# Designing a minibinder against acetone carboxylase subunit gamma

The target is the gamma subunit of a bacterial acetone carboxylase, or possibly one domain of it.

Target sequence: MNIPGEDRTQCDVCSSLSESEYGYSKYGWPDHDVDLPDAAGSLVMVKDLKPLSERKLQLWRCPGCGAWFLYTTDYEYLTNGTEDEQFLTRLSEEEAAEYLNRPEAP

The starting design is a helical minibinder of 87 residues.

Starting sequence: SREEAIERAYEIFAEVFEELGLEIDLSPEEFMEALQDREFQEEFVELARDNRDLLYSLAEKARDFKEDPDARRLMKHFVDNVADRLQ

Computed backbone of the complex, before any changes:
């Protein structure tokens, strides 16, 4: 039985993804890199809300169960490279509908 | 021709500033350094709030700028920072 507040299901594709997932990398500190779980790579981008930005805001969907996710990134320049963050957040159907209707921005 | 690329990037920004009724009182090199300054970015946010089409045009020009990767990076970083503050 799926628990609506948790938004986790018995999906073979995305059930290993939490409500929030985090990725991090920093030039010069590779031992602190944290990747998103492998299952995130199975999600499909449905809408790119900031197509001109290197700080991504994208609506993704699980092809197995139809669950919605928001993928966002941030970055900042360091002297010799970058510091990067990734956020993957499970959305309700209502939240996803808002993003589907949101106009693209730079 | 890094100096030429900096002048070309500067000209792109100068066109946008001219449409806003502003003149840049900095050399091209000084201006490209100023793009990295947080206070300078915040001042441009207020101008962009009423001129979003100009920011979008600048974003496209930064994406298409291929003459110097370091200048392109500064242009894109400026646009990204301004756009984020408008959200």

The site on the target combines a strand carrying Tyr75, Glu76 and Tyr77, a loop running from Lys50 to Arg55, and the chain's end at Pro106. The binder meets it with helices 4 and 5. All structures and binding changes here come from computer prediction, with nothing measured at the bench.

Each trial makes substitutions in the running best, which is at first the starting design. Substitutions always refer to the binder.

## Trial 1

Binder Glu60 rests on target Leu52, and binder His77 lies against target Tyr75 and Tyr77 while hydrogen-bonding to Glu76. Binder Asp80 hydrogen-bonds to target Ser53, Tyr75 and the Glu54 backbone. What do E60N, H77Y and D80E do together?

Result: The variant comes out far behind in the prediction, with no reliable bound structure. A longer side chain at 80 may misplace the carboxylate, but this trial cannot separate the substitutions.

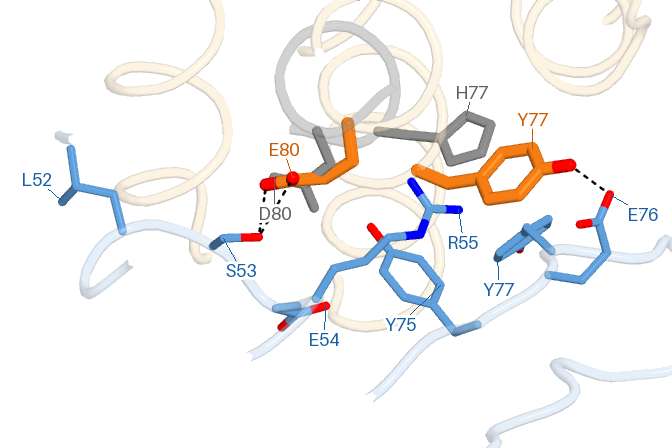
D80E and H77Y near target Ser53, Tyr75 and Tyr77, with old side chains gray, new ones orange and target residues blue. The close-ups each come from a single predicted structure, whose polar contacts are dashed; only those that persist from model to model count as bonds in the text.

## Trial 2

Binder Asp84, on helix 5, forms salt bridges with target Lys50 and Arg55. How does D84S fare?

Result: It is predicted to weaken binding greatly, and the binder's placement becomes uncertain. Serine is short and neutral, which suggests that this basic patch needs a negative partner.

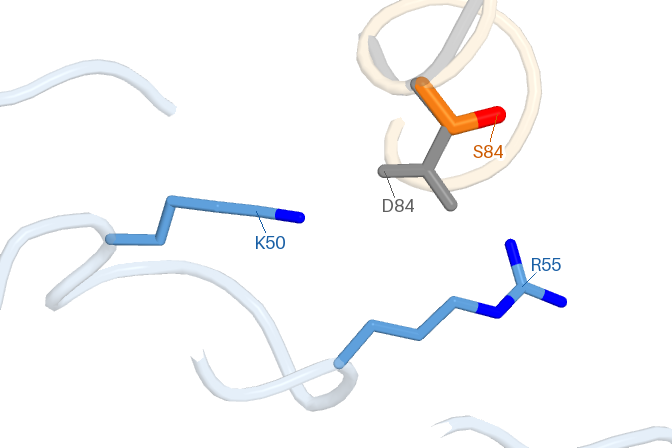
D84S overlaid on the earlier pose, beside target Lys50 and Arg55.

## Trial 3

Binder Asp70, also on helix 5, has no consistent contact with the target. What follows from D70R?

Result: The substitution is predicted to strengthen binding and enters the running best. Arg70 lies against target Tyr77, Asn80 and Gly81, hydrogen-bonding to Tyr77 and to the backbone of Leu78, Thr79 and Gly81. Arginine's reach and multiple donor groups probably suit this turn's exposed backbone.

Binder Gln36 and Leu74 also settle against target Tyr77, and binder Arg73 pairs with target Asp84. Binder Arg63 and Ala83 lose their packing on target Leu52 and Pro106, respectively.

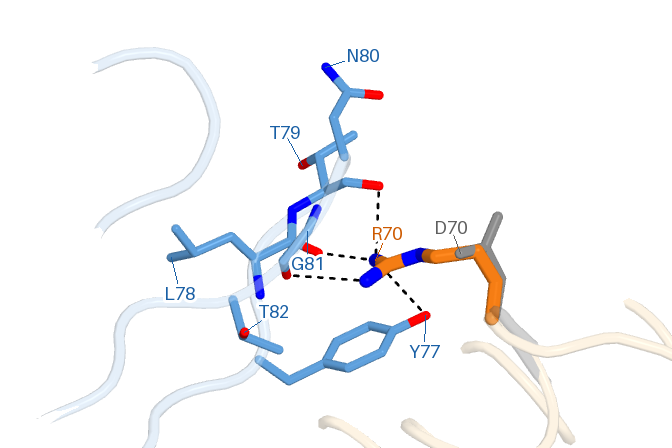
D70R beside target Tyr77 to Thr82, with the old binder overlaid on the new pose.

## Trial 4

On helix 4, binder Tyr56 touches target Pro106 and binder Ala59 touches target Leu52. Binder Asp84 pairs with target Lys50 and Arg55. What is the effect of Y56L, A59K and D84L?

Result: The design falls far behind in the prediction, and no dependable complex emerges. Given trial 2, losing the acid at 84 could be enough, so little is learned about the other substitutions.

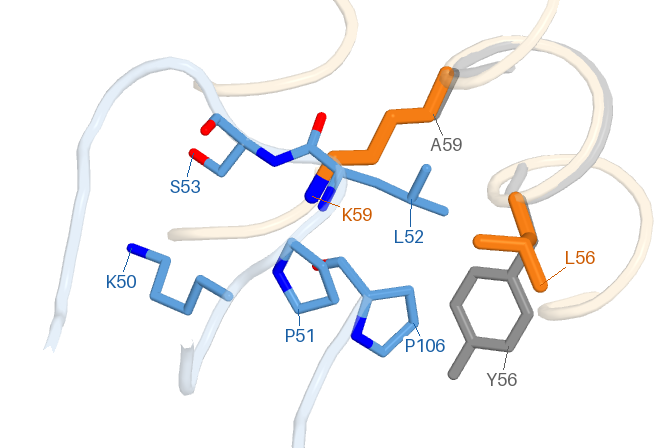
Y56L and A59K overlaid on the earlier pose, near target Leu52 and Pro106.

## Trial 5

Binder Lys76, on helix 5, lies along target Glu54 and hydrogen-bonds to the Leu52 backbone, while its own backbone bonds to target Tyr75. How does K76R compare?

Result: Although the charge is kept, this is predicted to weaken binding sharply. Arg76 forms a salt bridge with target Glu54, but the bonds to Leu52 and Tyr75 disappear. Binder Arg70 also loses its packing on target Tyr77 and its bonds to Leu78 and Thr79. The broad guanidinium group may nudge the helix out of position.

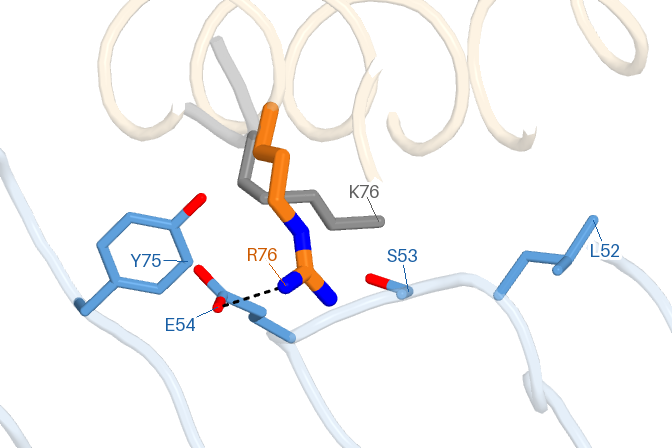
K76R with target Leu52, Ser53, Glu54 and Tyr75.

## Trial 6

Binder Asn81, on helix 5, hydrogen-bonds to target Arg55. What does N81Y do?

Result: The prediction puts it far behind and gives no trustworthy binding position. A large ring probably cannot stand in for the compact amide beside Arg55.

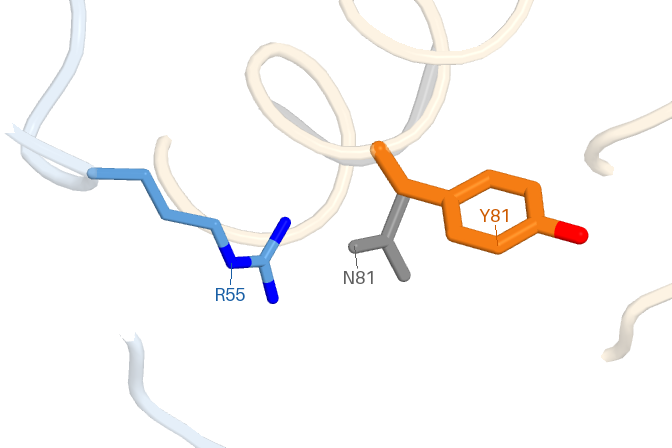
N81Y overlaid on the earlier pose, next to target Arg55.

## Trial 7

Binder His77 sits against target Tyr75 and Tyr77, with a backbone hydrogen bond to Tyr75. What happens with H77Y alone?

Result: It is predicted to strengthen binding greatly and is carried forward. The new tyrosine keeps those contacts, and it also packs against and hydrogen-bonds to target Glu76. A larger ring with a polar tip seems to cover this strand better. The same substitution appears in trial 1, so either its companions outweigh it there or its benefit depends on binder Arg70.

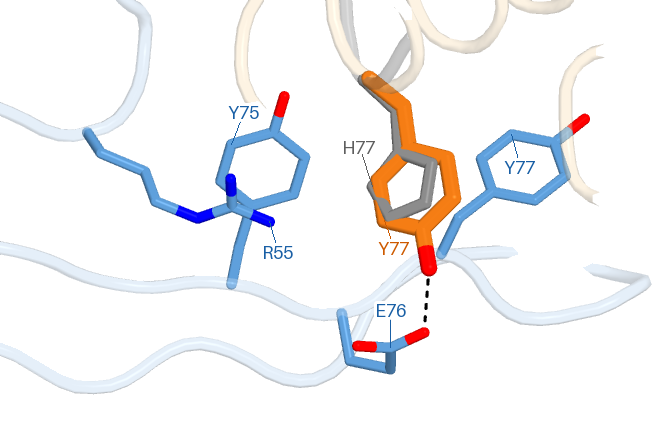
H77Y with target Arg55, Tyr75, Glu76 and Tyr77.

## Trial 8

Binder Ala59 and Glu60 both touch target Leu52, and binder Asp84 still pairs with target Lys50 and Arg55. Where do A59S, E60K and D84S leave the design?

Result: It lands far behind in the prediction, without a settled bound arrangement. D84S does similar damage alone in trial 2, making it the likeliest cause.

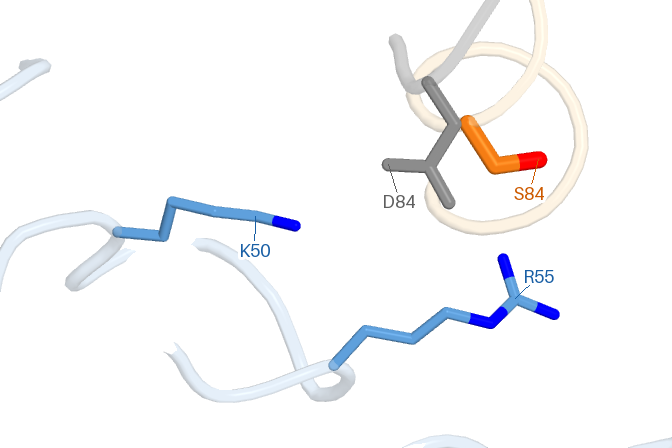
D84S overlaid on the earlier pose, with target Lys50 and Arg55.

## Trial 9

Binder Arg63, on helix 4, only grazes target Leu52. Binder Lys76 contacts target Leu52, Glu54 and Tyr75, and binder Asp84 pairs with target Lys50 and Arg55. What comes of R63L, K76M and D84E?

Result: The variant comes out ahead in the prediction, and all three substitutions join the running best. Leu63 packs against target Leu52, though binder Ala59 loses that contact. Met76 lies along target Ser53 and Glu54 and keeps the backbone bond to Tyr75, while binder Arg72 gains a salt bridge to Glu54. Glu84 pairs with target Arg55 but no longer Lys50, and it sits near the like charge of target Asp74.

Better nonpolar packing with the acid retained is a plausible explanation, but no single substitution can be credited.

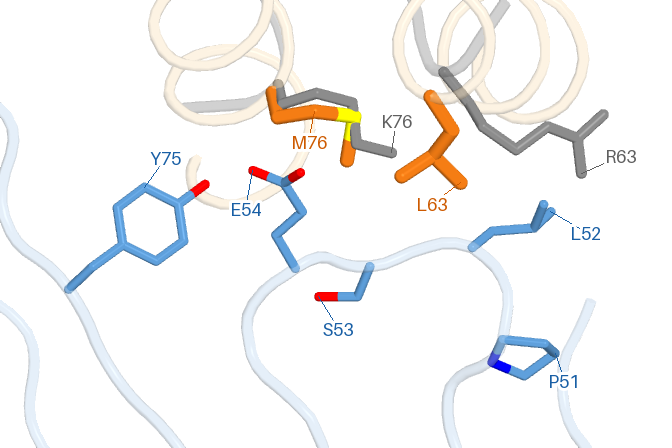
K76M and R63L beside target Pro51 to Glu54 and Tyr75.

## Trial 10

Binder Glu11, on helix 1, makes no lasting target contact. Binder Leu63 meets target Leu52, and binder Tyr77 covers target Tyr75 to Tyr77. What do E11D, L63A and Y77N bring?

Result: Together they are predicted to weaken binding severely, leaving the complex poorly defined. Shrinking both interface side chains probably gives up packing, though their shares are unknown.

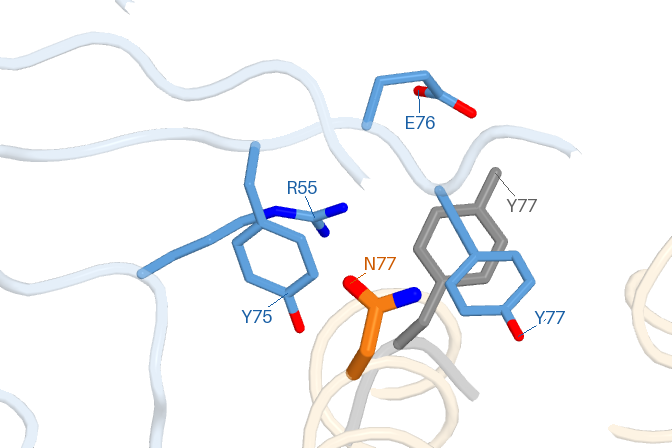
Y77N overlaid on the earlier pose, near target Tyr75, Glu76 and Tyr77.

## Trial 11

Binder Asp80 hydrogen-bonds to target Ser53, Tyr75 and the Glu54 backbone, and it rests against Arg55. How does D80K fare?

Result: It comes out far behind in the prediction, with no convincing bound structure. Lysine's amine cannot accept hydrogen bonds as the carboxylate does, and it likely brings positive charge too close to target Arg55.

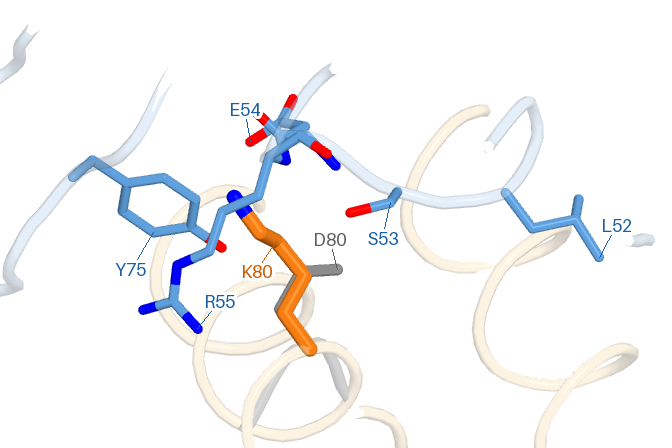
D80K overlaid on the earlier pose, among target Ser53, Glu54, Arg55 and Tyr75.

## Trial 12

Binder Gln36, on helix 2, leans on target Tyr77. What is the effect of Q36E?

Result: Predicted binding is about unchanged, and the running best keeps Gln36. Glutamate makes the same contact, so shape may matter more here than charge.

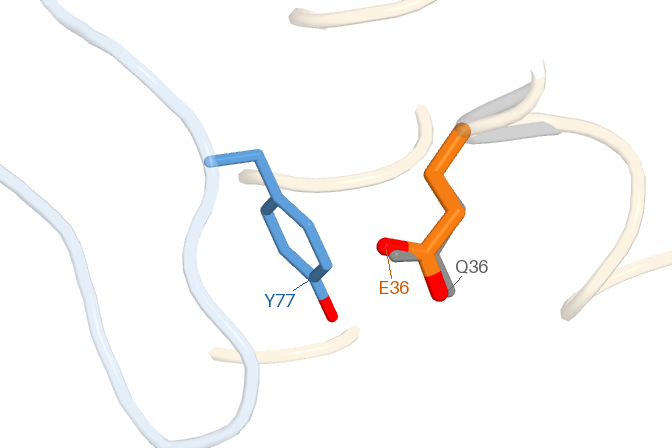
Q36E next to target Tyr77.

## Trial 13

Binder Leu63 touches target Leu52, binder Arg72 pairs with target Glu54, and binder Leu74 touches target Tyr77. What follows from L63M, R72E and L74F?

Result: The set is predicted to weaken binding greatly, and the binder shifts on the target. Phe74 reaches target Tyr77, Leu78 and Thr79, but Met63 and Glu72 make no consistent contact. Binder Ile6 and Gln36 gain contacts around target Thr79, while binder Tyr56 leaves target Pro106 and binder Arg70 loses its bond to target Tyr77. Repulsion from target Glu54 or the bulkier ring could drive the shift.

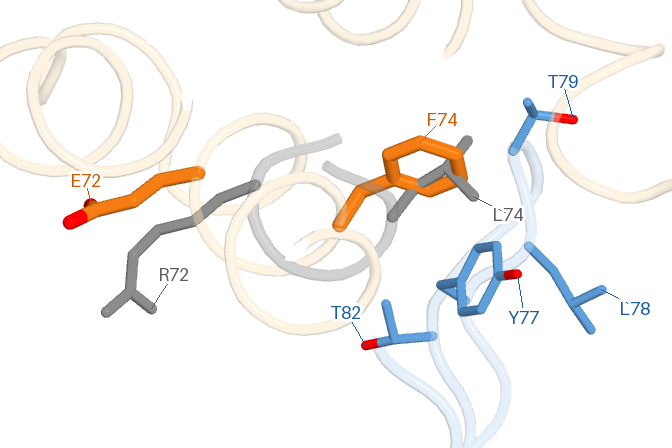
L74F and R72E with target Tyr77, Leu78, Thr79 and Thr82, the old binder overlaid on the new pose.

## Trial 14

Binder Arg70 grips the target from Tyr77 to Gly81, binder Arg72 pairs with target Glu54, and binder Asn81 bonds to target Arg55. How do R70N, R72M and N81R compare?

Result: The prediction places this variant far behind. Asn70 keeps only the hydrogen bond to target Tyr77, apparently being too short for the turn. Met72 and Arg81 scarcely reach target Glu54 and Arg55, respectively. Each substitution gives up polar contacts, so all may contribute.

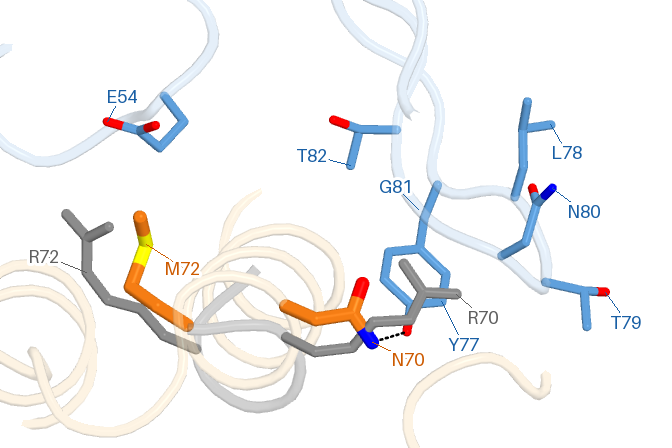
R70N and R72M with target Glu54 and Tyr77 to Thr82.

## Trial 15

Binder Glu60 just brushes target Leu52. Binder Asp80 bonds to target Ser53, Glu54 and Tyr75, and binder Glu84 pairs with target Arg55. What do E60R, D80Q and E84V do?

Result: They are predicted to weaken binding drastically, and the binder finds no clear position. Removing both acids near target Arg55 is the probable cause, in line with trials 2 and 11.

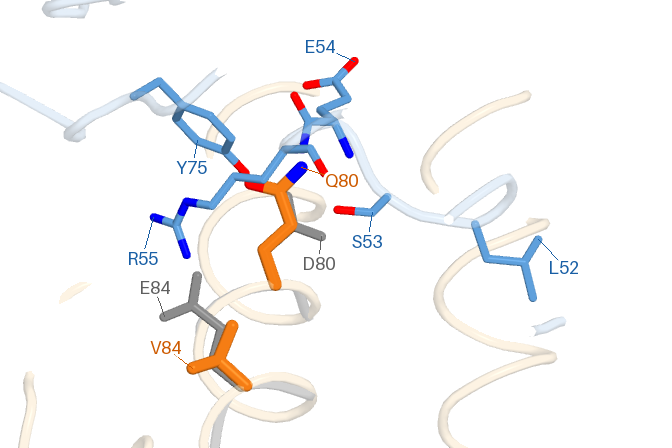
D80Q and E84V overlaid on the earlier pose, near target Ser53, Arg55 and Tyr75.

## Trial 16

Binder Leu63 rests on target Leu52, binder Tyr77 covers the target strand, and binder Glu84 pairs with target Arg55. What is the outcome of L63T, Y77L and E84L?

Result: The design comes out far behind in the prediction, with its bound structure unresolved. Leucine offers neither the ring and hydroxyl at 77 nor the charge at 84, and threonine offers less nonpolar surface at 63. Any of these could matter.

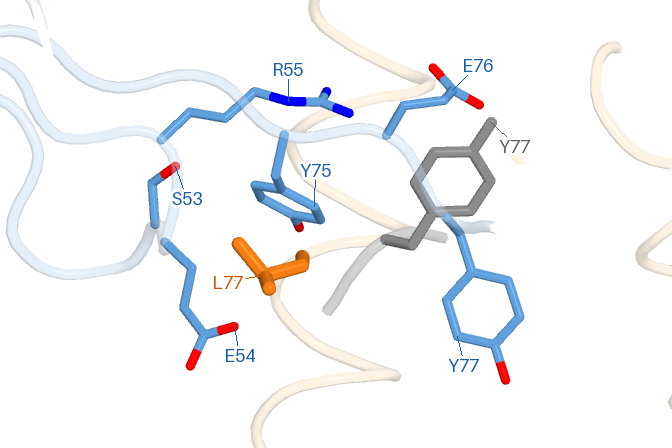
Y77L overlaid on the earlier pose, beside target Tyr75, Glu76 and Tyr77.

## What this target wants from a binder

The overall best is the design from trial 9, carrying R63L, D70R, K76M, H77Y and D84E. It comes out far ahead of the start in the prediction, with a confidently modelled interface.

Final sequence: SREEAIERAYEIFAEVFEELGLEIDLSPEEFMEALQDREFQEEFVELARDNRDLLYSLAEKALDFKEDPRARRLMMYFVDNVAERLQ

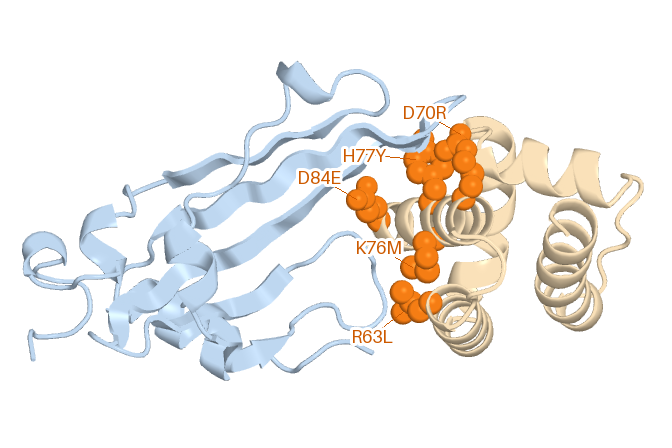
The final complex, with the target pale blue, the binder pale orange and side chains that differ from the start as orange spheres.

Helix 5 carries most of the interface. The predictions favor arginine at binder position 70, reaching the backbone of the target's turn, and tyrosine at 77, covering its strand. Facing the target's Ser53 to Arg55 loop, they favor aspartate at 80, a small amide at 81 and an acid at 84. Leucine at 63, against target Leu52, and methionine at 76, along target Ser53 and Glu54, also appear suitable, though their support comes from a combined trial. Binder Arg72 and Arg73 complement target Glu54, and position 36 accepts glutamine or glutamate.

The predictions argue against a neutral side chain at 84, lysine at 80, tyrosine at 81 and arginine at 76. Combined trials also caution, less firmly, against shortening the side chains at 63, 70 and 77 or placing an acid at 72.